The binder, a nanobody, covers a surface of helices and loops on a peptidoglycan binding-like domain-containing protein from Myxococcota. This surface mixes aromatic and aliphatic side chains with acidic and basic ones.

Target sequence: MLKMGDRGPRVRVLQEKLVKLGYEPVKVDGIFGQITQWAVLNVQAMFGYTIDGLVGQGTQRLLDAQLGYGWCAKNEDAMLLALKAQGLVGRDRLGATWA

Starting nanobody: QVQLQESGGGLVQAGGSLRLSCAASGSILFMLFLDWDRQAPGKQRELVATILGFRTIKYADSVKGRFTISRDNAKNTVYLQMNSLKPEDTAVYYCNATQLLPGGRLREYWGQGTQVTVSS

Residues are numbered sequentially along each chain, not by an antibody scheme. Each trial mutates the parent, the best nanobody so far. All structures and shifts in binding are computed predictions, untested by experiment.

## Trial 1: Positions 54 and 106

F54->Y + L106->I has a negative predicted effect. In the parent, F54 of CDR2 lies against target Y23, P25 and W38, while L106 of CDR3 meets target L88 and V89. The mutations add a hydroxyl to the ring and move a branch closer to the backbone. The mutant cannot be placed reliably on the target, so contacts do not reveal which change is costly. The parent stays.

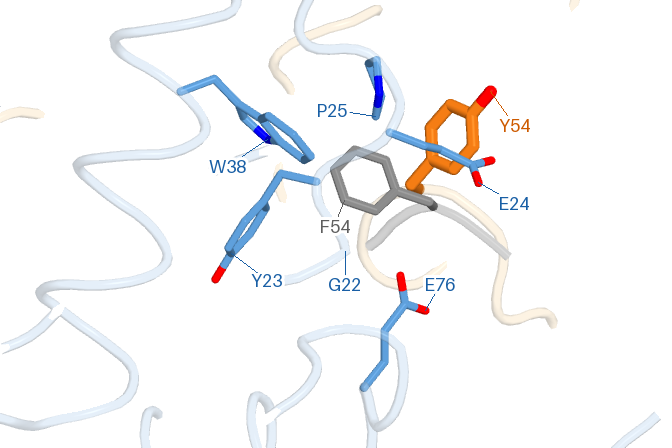
F54->Y, with the old side chain in gray, the new one in orange, and target residues including Y23, P25 and W38 in blue. These views use one predicted model apiece and draw its polar contacts as dashes; the text goes by what most predictions agree on, which may be fewer bonds.

## Trial 2: Positions 29 and 30

With L29->V + F30->Y, predicted binding is about the same. In CDR1, V29 keeps leucine's contact with target I35 and adds P25. Y30 hydrogen-bonds to target Q34 and rests on W38, but lacks phenylalanine's contact with I35 and its backbone hydrogen bond to W38. Gains and losses may cancel, and neither mutation is kept.

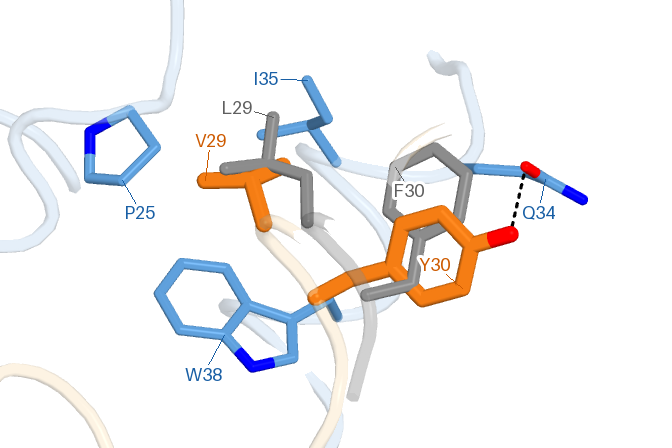
L29->V + F30->Y beside target P25, Q34, I35 and W38.

## Trial 3: Positions 30 and 58

The predicted effect of F30->Y + K58->R is neutral. Y30 lies along target Q34, I35 and W38, much where phenylalanine does. In CDR2, R58 preserves lysine's salt bridge to target D77 while exchanging W98 for L94. Both mutations conserve the character of the side chain, which probably explains why so little changes. The parent is retained.

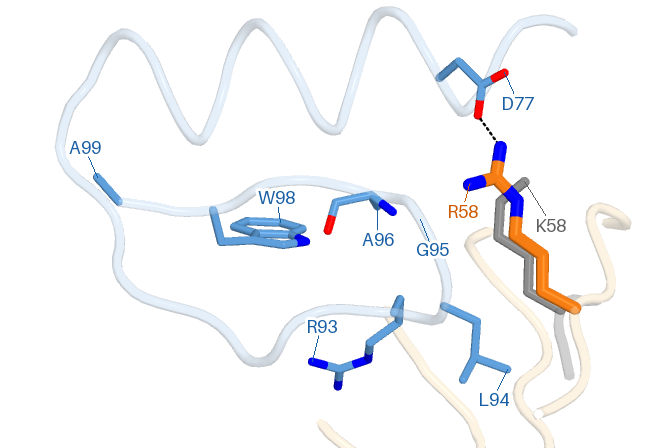
K58->R near target D77, L94 and W98.

## Trial 4: Position 58

K58->F makes the nanobody less likely to bind, by the model. The parent's lysine pairs with target D77 and leans on W98, whereas the mutant has no dependable modelled arrangement to compare. Since arginine is tolerated, a flexible, positive side chain may suit this site better than a rigid ring. Lysine stays.

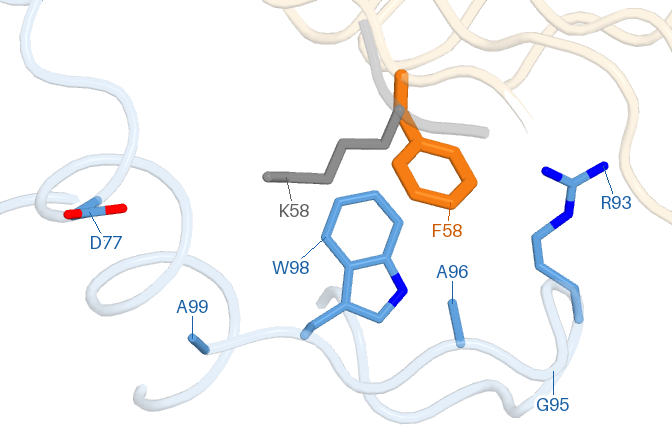
K58->F with target D77, R93 and W98.

## Trial 5: Position 53

G53->Q has a large positive predicted effect. Glycine in CDR2 only grazes target E76 and M79. Glutamine reaches target W38, and its backbone hydrogen-bonds to E76. Its neighbor, binder F54, gives up target P25 but gains A73, K74 and E76. The new side chain plausibly fills empty space, and replacing a flexible glycine may also steady the loop. This mutant becomes the parent.

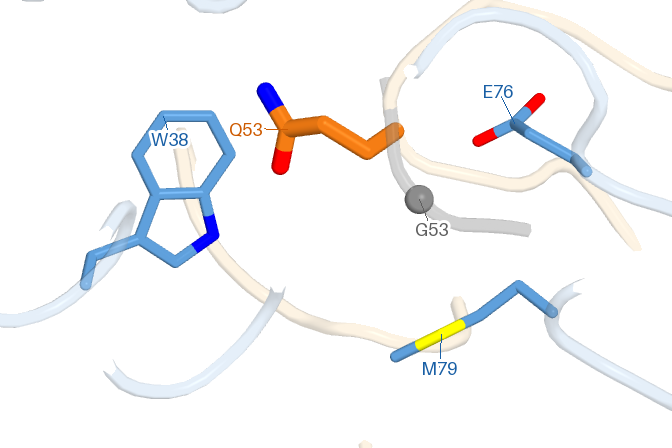
G53->Q among target W38, E76 and M79.

## Trial 6: Positions 35 and 106

For D35->N + L106->F, the predicted effect is negative. D35 in CDR1 forms salt bridges with target R91 and R93, but neutral asparagine merely brushes R93. F106 meets target L88 and V89 just as leucine does. Lost charge pairing is the likelier cause, even though binder D37 gains a bridge to target R93, but the mutations are not tested separately. Both are dropped.

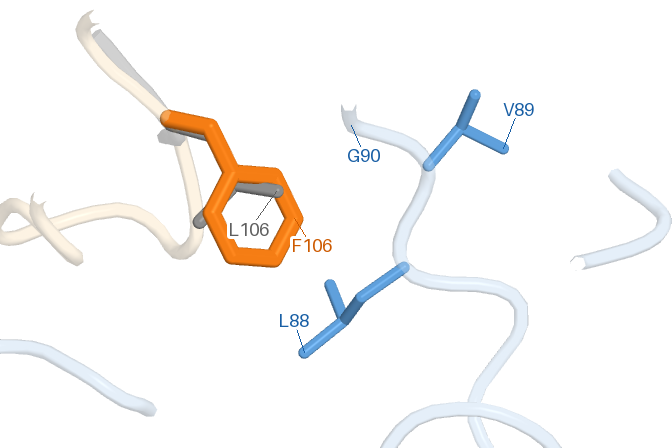
L106->F beside target L88, V89 and G90.

## Trial 7: Positions 32 and 52

L32->I + L52->Y leaves the design less likely to bind, by the model. L32 in CDR1 sits against target L83, while isoleucine scarcely reaches L83 or N42. In CDR2, Y52 touches target E76 and L80, as leucine does. The pair thus seems to loosen a hydrophobic contact with nothing in return, and it is not kept.

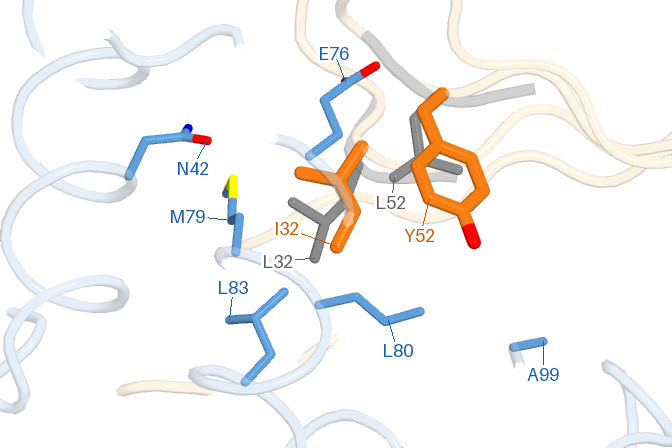
L32->I + L52->Y near target N42, E76, L80 and L83.

## Trial 8: Positions 52 and 55

With L52->F + R55->F, the design is more likely to bind, by the model. F52 keeps leucine's contacts with target E76 and L80 and extends to M79 and L83. Also in CDR2, F55 retains arginine's backbone hydrogen bond to target E76 and settles against K74 and E76.

Broader nonpolar contact probably outweighs the losses, which include the salt bridge from binder K58 to target D77. The earlier Y52 makes no such extension, perhaps because its hydroxyl is awkward to bury. Neither mutation can be credited alone, and both are carried forward.

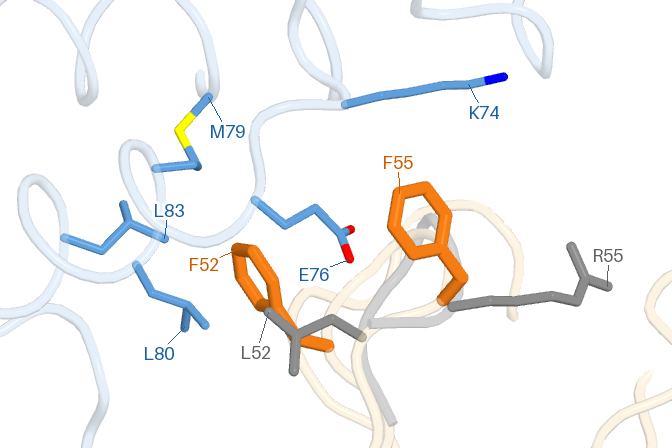
L52->F + R55->F with target K74, E76, M79, L80 and L83.

## Trial 9: Positions 29 and 30

The predicted effect of L29->I + F30->V is strongly positive. Where L29 touches only target I35, I29 also reaches P25 and W38. V30 keeps the parent's contacts with target Q34 and W38 and adds I35. These compact, beta-branched side chains appear to fit the helix face closely as a pair. Branching at 29 is no guarantee, since V29 with Y30 is neutral in trial 2. Both mutations enter the parent.

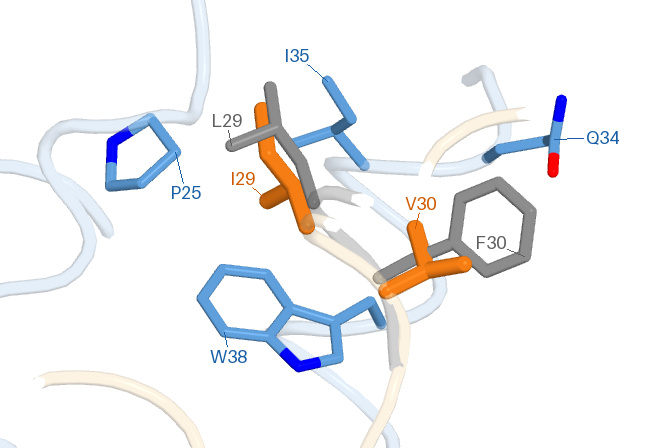
L29->I + F30->V beside target P25, Q34, I35 and W38.

## Trial 10: Position 104

G104->T leaves the nanobody about as likely to bind, by the model. The CDR3 glycine makes a backbone-to-backbone hydrogen bond with target I51. Threonine trades this for contact with target L88, apparently an even exchange. Glycine stays.

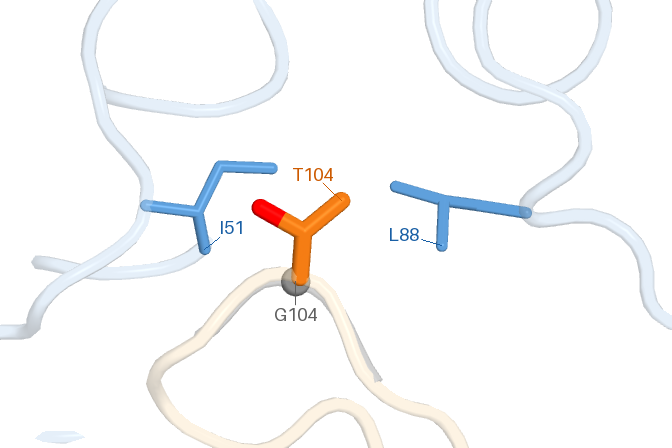
G104->T with target I51 and L88.

## Trial 11: Position 54

F54->E has a negative predicted effect. The parent's ring nestles among target Y23, P25, W38, A73, K74 and E76. Glutamate forms a salt bridge with target K74, but forfeits this packing and brings negative charge close to E24 and E76. The bridge seems too little compensation, and the parent stands.

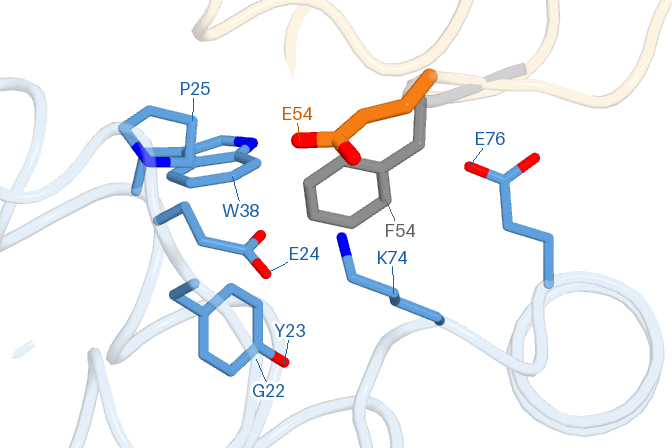
F54->E among target Y23, E24, W38, K74 and E76.

## Trial 12: Positions 50 and 59

After T50->D + Y59->R, the design is less likely to bind, by the model. T50 in CDR2 lies against target R93 and W98, and aspartate replaces these contacts with a salt bridge to R93. Binder residue 59 only skims target L94 in either form. Placing a charge at a packed site may cost more than the bridge returns, though an effect of R59 cannot be excluded. Neither mutation is kept.

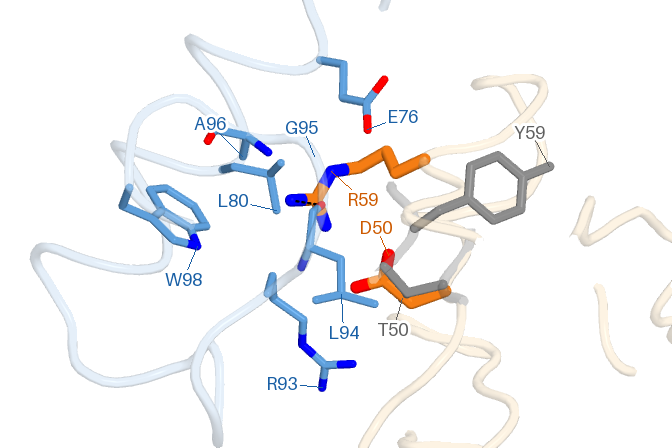
T50->D + Y59->R near target R93, L94 and W98.

## Trial 13: Position 54

For F54->N, the predicted effect is strongly negative. Of the ring's partners, asparagine retains only target E76. Elsewhere, binder F33 loses target L80, and binder D35 loses its bridge to target R91. Because asparagine is neutral, lost packing explains the results at 54 better than charge repulsion alone. Phenylalanine stays.

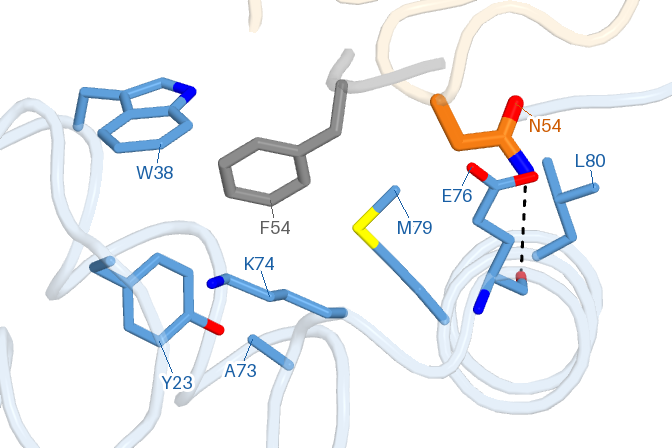
F54->N with target Y23, W38, A73, K74 and E76.

## Trial 14: Positions 54 and 56

F54->W + T56->G makes binding less likely, by the model. Tryptophan keeps much of phenylalanine's packing and hydrogen-bonds to target E24, but loses A73 and E76. T56 in CDR2 holds target E76 through backbone and side-chain hydrogen bonds and touches W98, whereas glycine barely reaches E76. A looser hold on that glutamate is a plausible cause, and either mutation could contribute. Both are discarded.

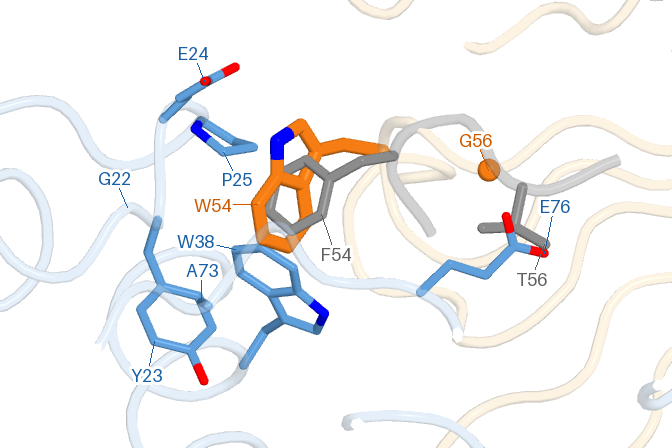
F54->W + T56->G near target Y23, E24, P25, W38 and E76.

## Trial 15: Positions 54 and 96

The predicted effect of F54->E + N96->T is negative. E54 again exchanges the ring's packing for a salt bridge to target K74, close to the like charge of E76. In CDR3, N96 hydrogen-bonds to target R91, while threonine makes no lasting contact. Since F54->E is unfavorable by itself, the part played by T96 is uncertain. The parent is unchanged.

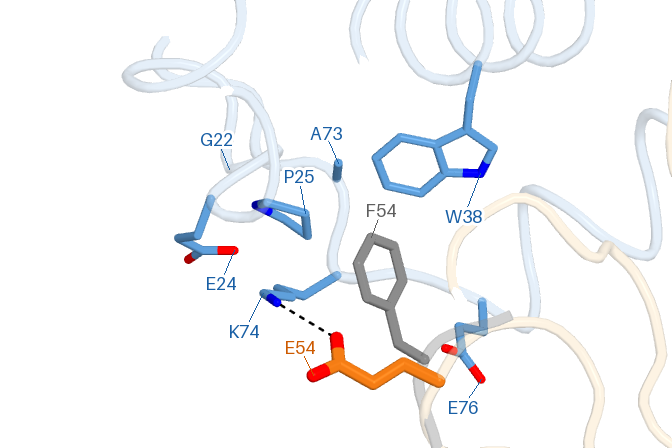
F54->E beside target E24, W38, K74 and E76.

## Trial 16: Positions 33 and 52

With F33->L + F52->L, the nanobody is less likely to bind, by the model. F33 in CDR1 spans target L80, V89 and R93, but leucine meets only L94. L52 keeps target E76 and L80 while losing M79, L83 and W98. Binder D35 and D37 also lose their bridges to target R91. The smaller side chains probably underfill this part of the interface, and neither is kept.

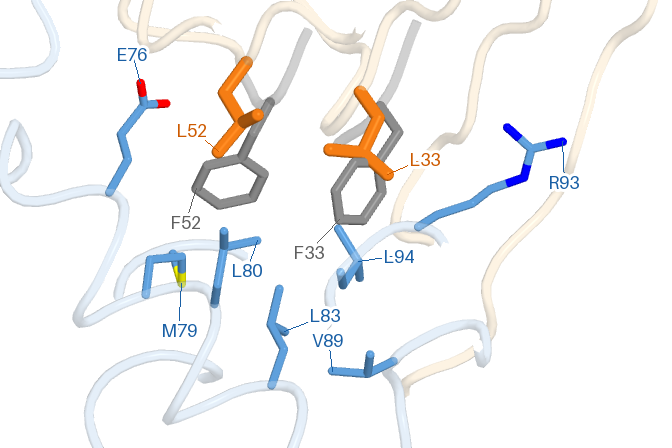
F33->L + F52->L among target M79, L80, L83, V89, R93 and L94.

## The resulting design

The best design carries L29->I + F30->V + L52->F + G53->Q + R55->F. By the model, it is far more likely to bind than the starting nanobody, and its interface is predicted with confidence.

Final sequence: QVQLQESGGGLVQAGGSLRLSCAASGSIIVMLFLDWDRQAPGKQRELVATIFQFFTIKYADSVKGRFTISRDNAKNTVYLQMNSLKPEDTAVYYCNATQLLPGGRLREYWGQGTQVTVSS

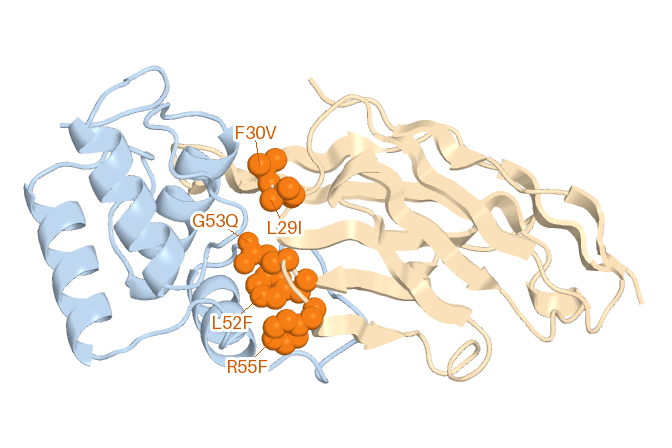
The final complex, with the target in pale blue, the binder in pale orange, and side chains that differ from the start as orange spheres.

## What this target wants

The predictions favor closely fitted hydrophobic side chains. In CDR1, the pair I29 and V30 covers the patch around target I35 and W38, while L32 and F33 meet target L83 and L80. In CDR2, phenylalanine is favored at 52 against the target helix from E76 to L83, at 54 among target Y23, P25, W38 and K74, and at 55 beside target K74. Glutamine at 53 gives the only large predicted gain traced to a single mutation, and in the final model it hydrogen-bonds to target W38 and N42.

Polar contacts surround this packing. Binder T56 and the CDR2 backbone hold target E76, acidic binder D35 and D37 face the target loop bearing R91 and R93, and the CDR3 backbone pairs with target I51. Lysine or arginine appears acceptable at binder position 58.

The predictions most clearly disfavor glutamate or asparagine at binder position 54 and phenylalanine at 58. Paired mutations also caution against neutralizing D35, shrinking F33 and F52, removing the side chain of T56, or trading the packing of T50 for a salt bridge.